Mutating a nanobody against a plasmid mobilization protein

The target was a plasmid mobilization protein from Ruminococcus flavefaciens: MNDYNYKYKHKKRAHTRDESERREKVTSLRSSETELKKIQKNAKDAGMSVNNYLNIVGANGRKALTPAIMVQIQNTINYACSMIELHEPDAVVTMQEGVNDLWQKLM

The starting binder was a nanobody (VHH): QVQLQESGGGLVQAGGSLRLSCAASGSISGLDQLGWYRQAPGKQRELVAVIIRTKAMYADSVKGRFTISRDNAKNTVYLQMDSLRPEDTAVYYCNAQKQYTVEANYWGQGTQVTVSS

In silico complex, binder last:
């Protein structure tokens, strides 16, 4: 069973004028207690209702953070560090430490 | 300051294997971004595999078939290519660069890989 089938009645998006964007369909979702607690926390952290959070995350899917995009991000940081190193060497060190920590977390 | 030279390309039948080597003229131990790119005729160059620090990552098209590695003692970067397909046919380029600067970014001249059906 696909856990992404929702039975909740969809409400119209705030401030949308497009009839096709009304949230009129209902799907059911069966979740474990652990999954529900995580979903509720994530929605609260994003400042959203659970219903809104699930629709946005589900409709937009996972972020496509490809290796090529990750390399492009690092190359941009490399450029930034080169540009400021002479005047702000402590800022470069701080940036390196932060970016290295992010790489470790992205394992 | 560092020169990169690829080798190990050639003609191979589909399903076969090749190991590409990228020999550096100097130490690569301080080069934290190591990668293999490829360019087929009429296509843009694309990332195949990269190591950033200790994390190896792969394009979806090669994941599970290709393995990137480094040997700092030999100053060499490798690309092991298994289960080769005709669409892997391209010129393969090695790239090595230092993180957090633009001053140490090196490219090889490329090696041809041709996979026949």
């Amino acid at each position: 069973m696909n856990d992404y089938n929702y039975k909740y009645k969809h409400k119209k998006r705030a401030h949308t004028r497009d009839e096709s964007e009304r949230r009129e369909k209902v799907t059911s979702l069966r979740s474990s207690e652990t999954e529900l607690k995580k979903i509720q926390k994530n929605a609260k952290d994003a400042g959203m209702s659970v219903n809104n959070y699930l629709n946005i995350v589900g409709a937009n899917g996972r972020k496509a953070l490809t290796p090529a995009i990750m390399v492009q991000i690092q190359n941009t940081i490399n450029y930034a560090c080169s540009m400021i190193e002479l005047h702000e060497p402590d800022a470069v060190v701080t940036m390196q430490e932060g970016v290295n920590d992010l790489w470790q977390k992205l394992m | 300051q560092v020169q990169l030279q690829e080798s190990g390309g050639g003609l191979v039948q589909a399903g076969g294997s090749l190991r590409l080597s990228c020999a550096a003229s100097g130490s690569i131990s301080g080069l934290d971004q190591l990668g293999w790119y490829r360019q087929a005729p009429g296509k843009q160059r694309e990332l195949v595999a990269v190591i950033i620090r200790t994390k190896a990552m792969y394009a979806d098209s090669v994941k599970g078939r290709f393995t990137i590695s480094r040997d700092n003692a030999k100053n060499t970067v490798y690309l092991q290519m298994d289960s080769l397909r005709p669409e892997d046919t391209a010129v393969y380029y090695c790239n090595a660069q230092k993180q957090y600067t633009v001053e140490a970014n090196y490219w090889g001249q490329g090696t041809q890989v041709t996979v026949s059906s």

The site was almost entirely helical. The nanobody's CDR2 and nearby framework covered a hydrophobic patch formed by target Pro67, Met70, Val71, Trp103 and Met107. Gln33 in CDR1 met target Asn75 and Asn78, while CDR3 lay along target Gln74 to Ser82 and reached across to Gln96, Val99 and Asn100. Numbering is sequential along each chain and follows no antibody scheme.

All structures and binding effects described here were computed, not measured. A script chose the mutations, and each candidate was compared with the current lead, the best design up to that point.

The first candidate, Y58L/E103K, had higher predicted affinity than the start and became the current lead. The contacts did not explain why. Binder position 58 in CDR2 only grazed target Pro67 as either tyrosine or leucine, and position 103 in CDR3 had no steady partner with either charge. Neither mutation could be credited alone.

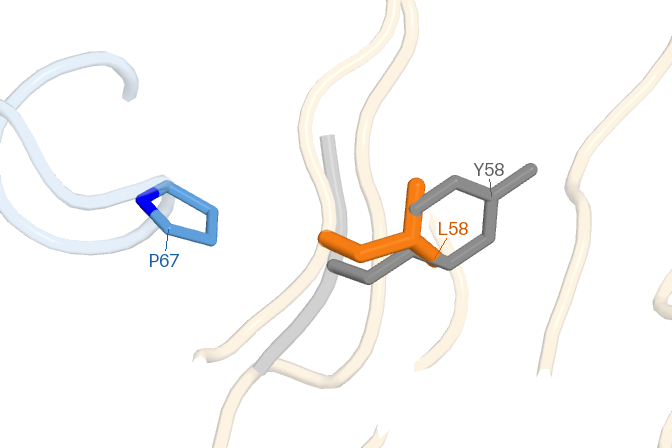
Y58L beside target Pro67, with the old side chain in gray, the new one in orange and the target in blue. Throughout, dashed lines are the polar contacts of just the one model drawn; the text goes by what most predictions agree on, which may be fewer bonds.

I52M, in CDR2, was expected to help and was carried forward. Isoleucine had rested against target Met70, Gln74 and Trp103, whereas methionine lay against Trp103 and Met107. Its longer, unbranched chain may have fitted this hydrophobic patch more easily. Nearby, binder Gln97 took over from Gln33 in hydrogen bonding to target Asn78.

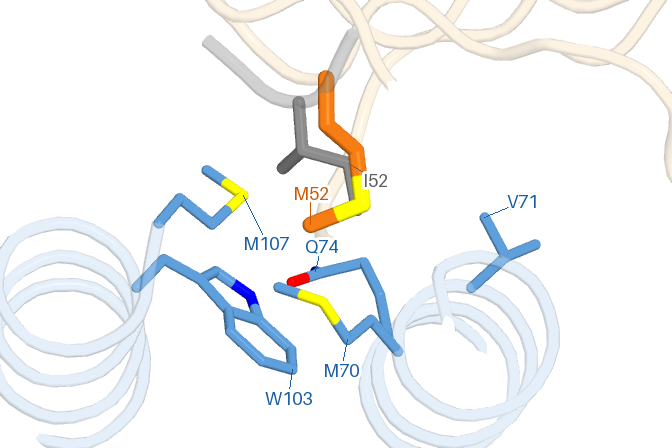
I52M among target Met70, Val71, Gln74, Trp103 and Met107.

With M52F/Y100S, predicted affinity was lower. Phenylalanine spread over more of the patch, adding target Met70, Val71 and Gln74. In CDR3, however, serine gave up the tyrosine's packing against target Gln74, Ile77, Val99 and Asn100, along with its hydrogen bond to Asn100. Losing the ring was the likelier cause, though the two mutations were not separated.

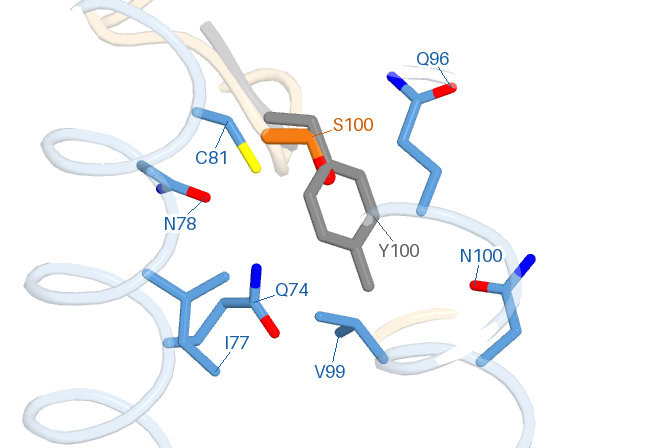
Y100S with target Gln74, Ile77, Asn78, Cys81, Gln96, Val99 and Asn100.

M52V/Y100W was far less likely to bind, by the model. Valine touched target Met70, Gln74 and Trp103, much as isoleucine had. Tryptophan kept most of the tyrosine's packing but lost contact with target Gln74 and the hydrogen bond to Asn100. This suggested that aromatic bulk alone was not enough at position 100, although giving up binder Met52 may also have contributed.

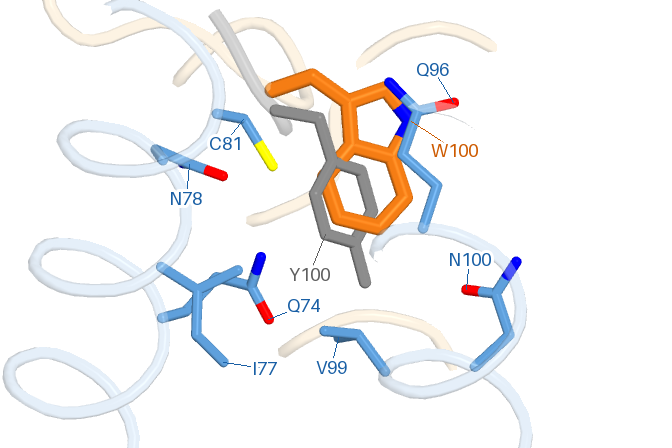
Y100W surrounded by target Gln74, Ile77, Asn78, Cys81, Gln96, Val99 and Asn100.

Q33Y/Y100P was expected to hurt badly. The model could not place this nanobody reliably, so there were no new contacts to read. In the current lead, Gln33 hydrogen bonded to target Asn75, and the backbone of Tyr100 to target Asn78. Proline removed the aromatic ring and could have distorted that backbone, while tyrosine at 33 may have been too bulky.

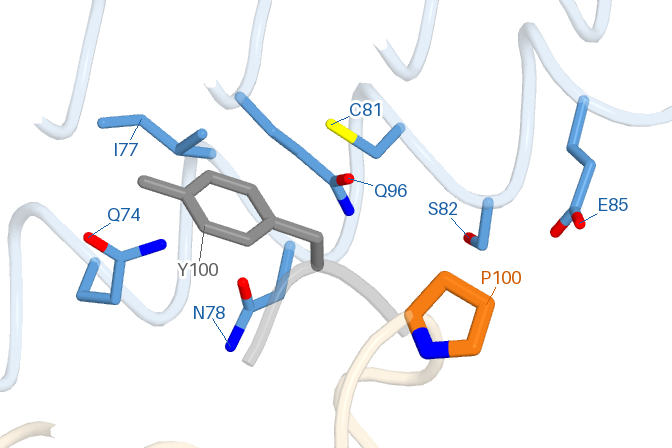
Y100P near target Gln74, Ile77, Asn78, Cys81, Ser82, Glu85 and Gln96.

Q33I/Q99F gave much lower predicted affinity. Isoleucine traded the hydrogen bond to target Asn75 for packing on Gln74. In CDR3, phenylalanine kept the glutamine's contact with target Gln74 and added Trp103, but binder Tyr100 came away from Gln74 and binder Gln97 switched from target Asn78 to Asn75. The new hydrophobic side chains may have crowded this polar part of the site.

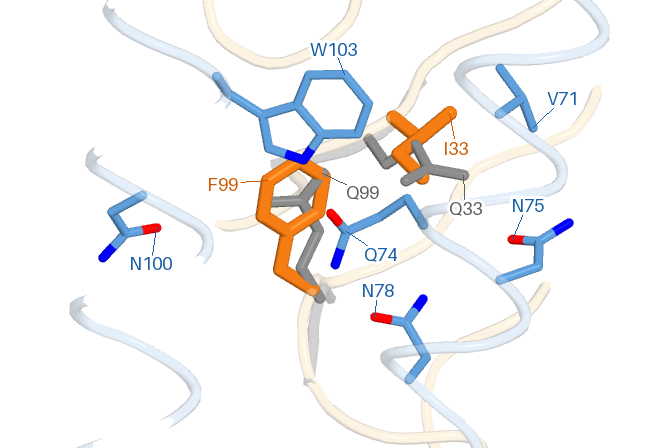
Q33I and Q99F with target Val71, Gln74, Asn75, Asn78, Asn100 and Trp103.

L58Y/V102L left predicted affinity about the same and was not kept. In CDR3, leucine still covered target Tyr79 and Ser82 and also reached Asn78, but the valine's backbone hydrogen bond to Ser82 disappeared. Restoring Tyr58 brought no obvious cost, hinting that position 58 mattered little, unless the two mutations offset each other.

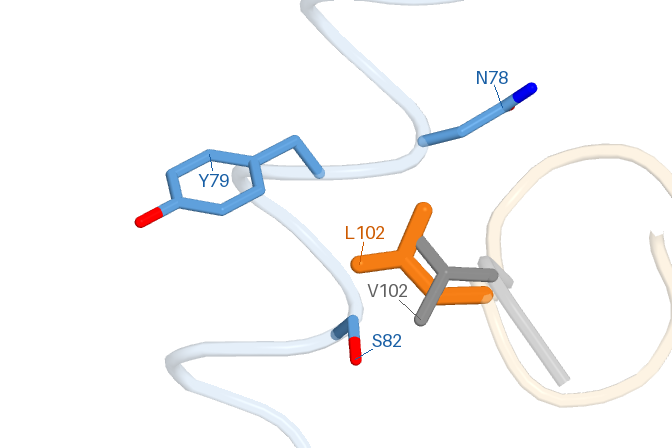
V102L against target Asn78, Tyr79 and Ser82.

R53V/V102T made binding more likely, by the model, and became the current lead. In CDR2, valine gave up the arginine's hydrogen bond and packing with target Asn100 and settled against Trp103. Threonine, close to valine in shape, preserved the packing on target Tyr79 and Ser82 and the backbone bond to Ser82. Its hydroxyl also bonded to that serine, while neighboring binder Thr101 stopped doing so. Elsewhere, binder Gln33 regained its hydrogen bond to target Asn78, and binder Tyr100 formed one to Gln74. Either mutation could have supplied the gain.

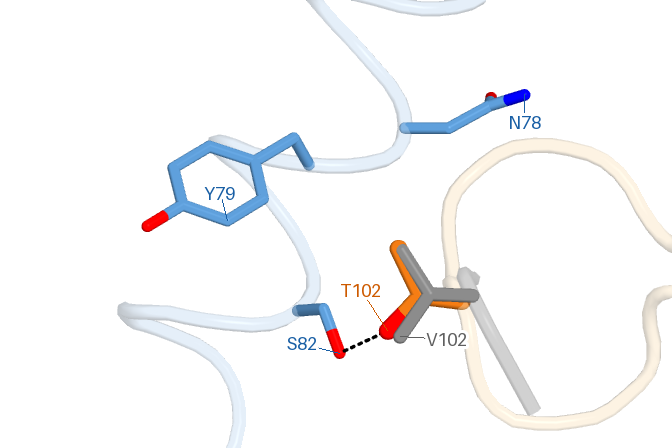
V102T alongside target Asn78, Tyr79 and Ser82.

For K55F, in CDR2, predicted affinity was lower. Lysine had leaned on the target's terminal Met107 and hydrogen bonded to its backbone. Phenylalanine touched target Met70, Trp103 and Met107 but could not make that bond. Meanwhile, binder Met52 and Val53 lost contact with Trp103, so the ring seemed to gain its packing at its neighbors' expense.

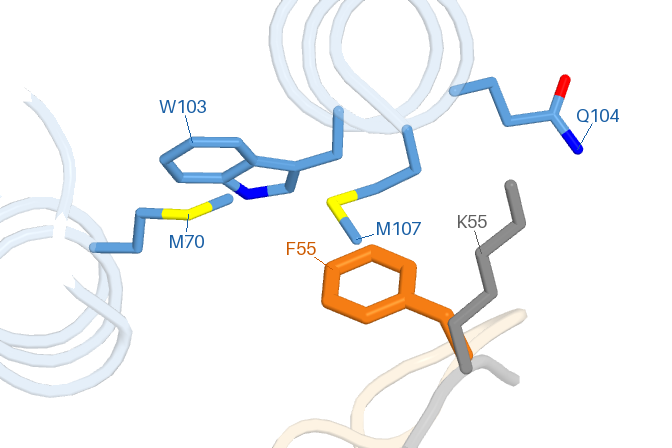
K55F with target Met70, Trp103, Gln104 and Met107.

K55Y/T101V was much less likely to bind in the model, which found no dependable arrangement for the complex. Binder Thr101 in CDR3 had only brushed target Asn78, Ser82 and Glu85. Losing the lysine's bond to Met107 would fit the K55F result, but the threonine's share of this larger drop remained unknown.

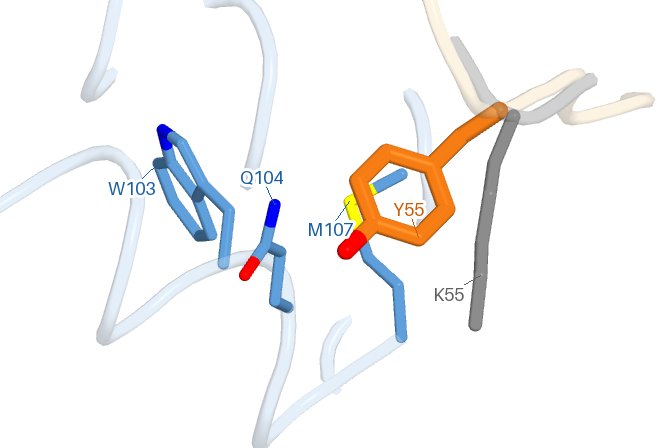
K55Y laid onto the earlier design's pose, near target Trp103, Gln104 and Met107.

M57L was expected to make little difference, and the current lead stayed. At this CDR2 position, methionine had touched target Pro67, Met70 and Met107, and leucine retained Pro67 and Met107. A hydrophobic side chain of similar size appeared sufficient.

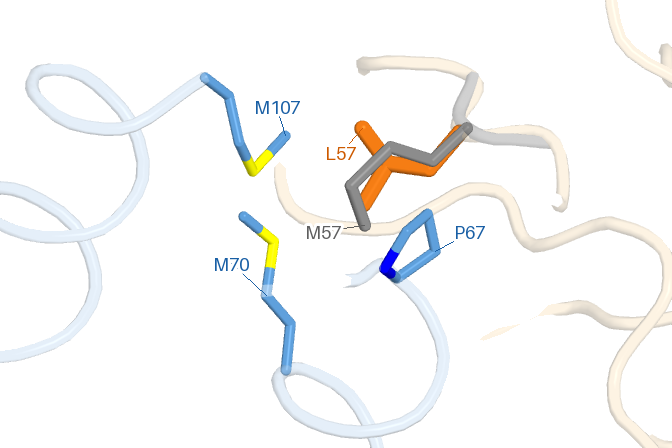
M57L next to target Pro67, Met70 and Met107.

Predicted affinity barely moved with Q33M/Q99T, which was set aside. Methionine replaced the hydrogen bonds to target Asn75 and Asn78 with packing on Gln74, while threonine touched Gln74 as the glutamine had. Binder Gln97 picked up a bond to Asn75, perhaps compensating. Gln33's bonds thus looked dispensable, suggesting that the earlier trouble with Q33I/Q99F came from the large ring or from isoleucine's branched shape.

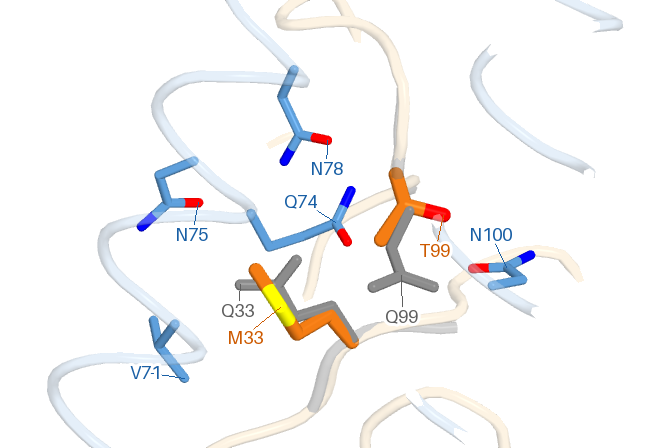
Q33M and Q99T with target Val71, Gln74, Asn75, Asn78 and Asn100.

M57L/Q99T was about as likely to bind as the current lead, by the model, and was not adopted. Leucine held on to target Pro67, Met70 and Met107, and threonine to Gln74. Binder Gln33 lost its bonds to target Asn75 and Asn78, again without an evident penalty.

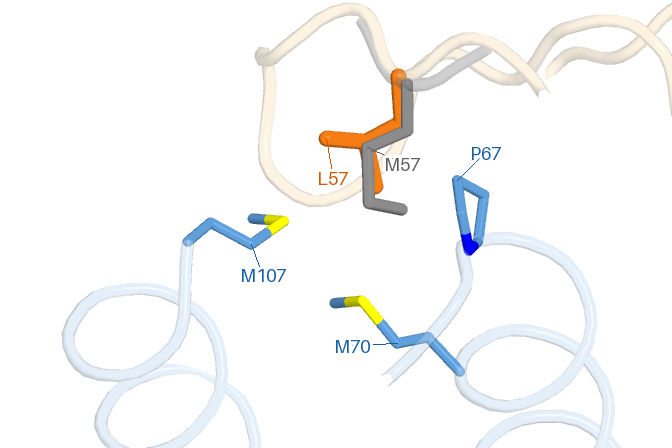
M57L facing target Pro67, Met70 and Met107.

A56P was expected neither to help nor to hurt, so alanine remained. Neither residue made lasting contact with the target, and CDR2 apparently tolerated proline's stiffer backbone here.

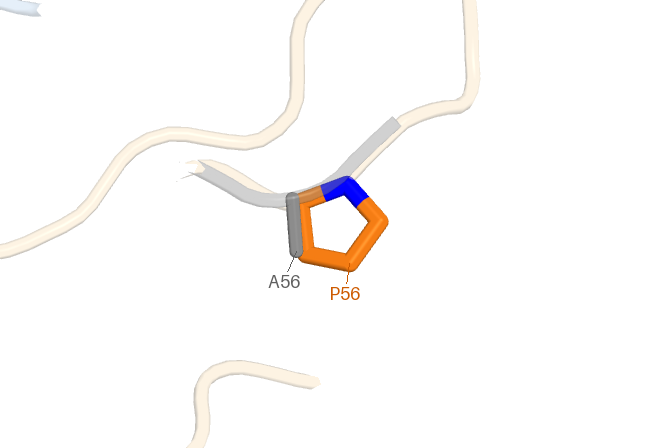
A56P, with no target residue close enough to be drawn.

L58F left predicted affinity essentially unchanged and was not kept. Like leucine and tyrosine, phenylalanine only skimmed target Pro67, consistent with a position at the rim of the interface.

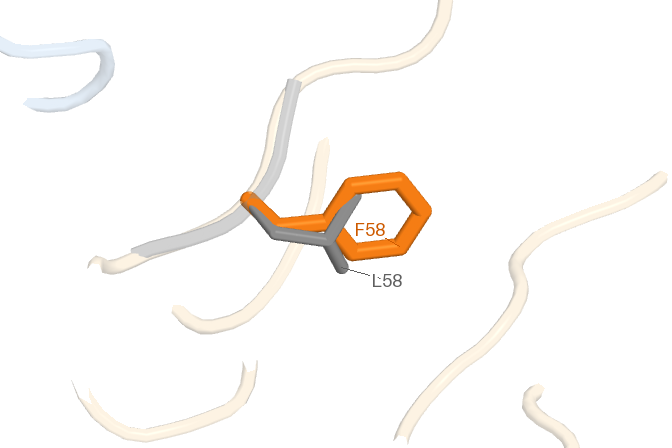
L58F, with no target residue near enough to appear.

Q97Y, in CDR3, lowered predicted affinity sharply. Glutamine had hydrogen bonded to target Asn78, and with tyrosine the model no longer settled on a trustworthy binding position. The rigid ring probably could not fit where the slim, flexible amide had sat.

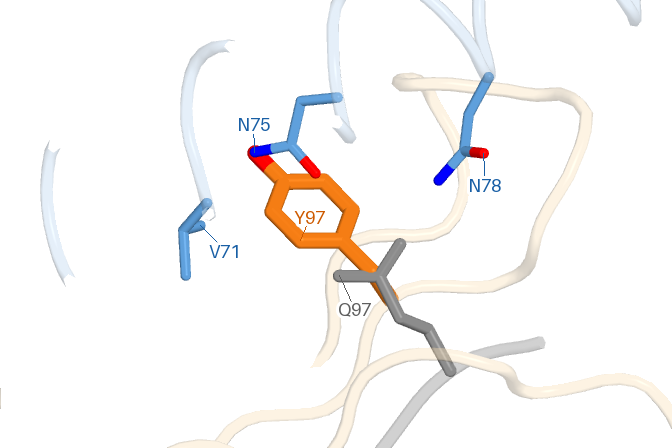
Q97Y near target Val71, Asn75 and Asn78.

The best design overall therefore carried I52M/R53V/Y58L/V102T/E103K: QVQLQESGGGLVQAGGSLRLSCAASGSISGLDQLGWYRQAPGKQRELVAVIMVTKAMLADSVKGRFTISRDNAKNTVYLQMDSLRPEDTAVYYCNAQKQYTTKANYWGQGTQVTVSS

Its predicted affinity was far higher than the starting nanobody's, and the model was confident in its interface. In this complex, binder Met52 rested on target Met70, Gln74 and Trp103. Binder Lys103 formed a salt bridge with target Glu85, a possible reason for the first candidate's gain, although the contact had not been steady then.

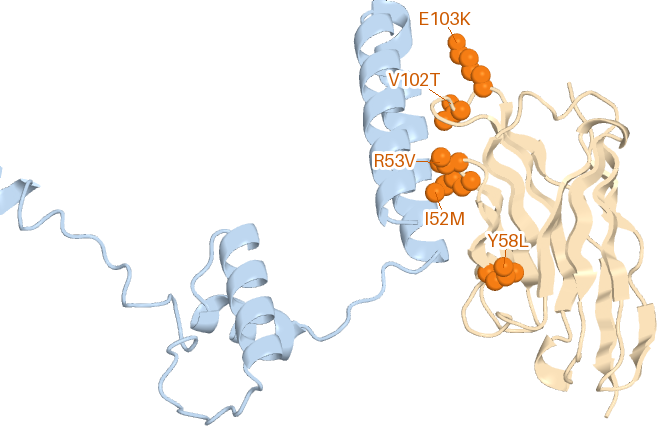
The whole final complex, with the target in pale blue, the binder in pale orange and side chains that differ from the start as orange spheres.

On the target's hydrophobic patch, the predictions favored moderately sized nonpolar side chains: methionine at binder position 52, methionine or leucine at 57, and possibly valine at 53. Beside them, they preferred Lys55, which could hydrogen bond to the backbone of target Met107. In CDR3, they favored Gln97 against target Asn78 and Tyr100 packed between the helices, bonding to target Gln74 and Asn100. Binder Thr102 at target Ser82 and binder Lys103 near target Glu85 also suited the site, though each arrived with another mutation.

The predictions left some freedom at binder positions 56 and 58, and tolerated methionine at 33 and threonine at 99. They argued against replacing Tyr100 and against aromatic rings at 55 and 97, with less direct evidence, from paired mutations, against rings at 33 and 99. Overall, they favored side chains that fitted closely and left their neighbors' contacts in place over bulkier ones that simply touched more of the target.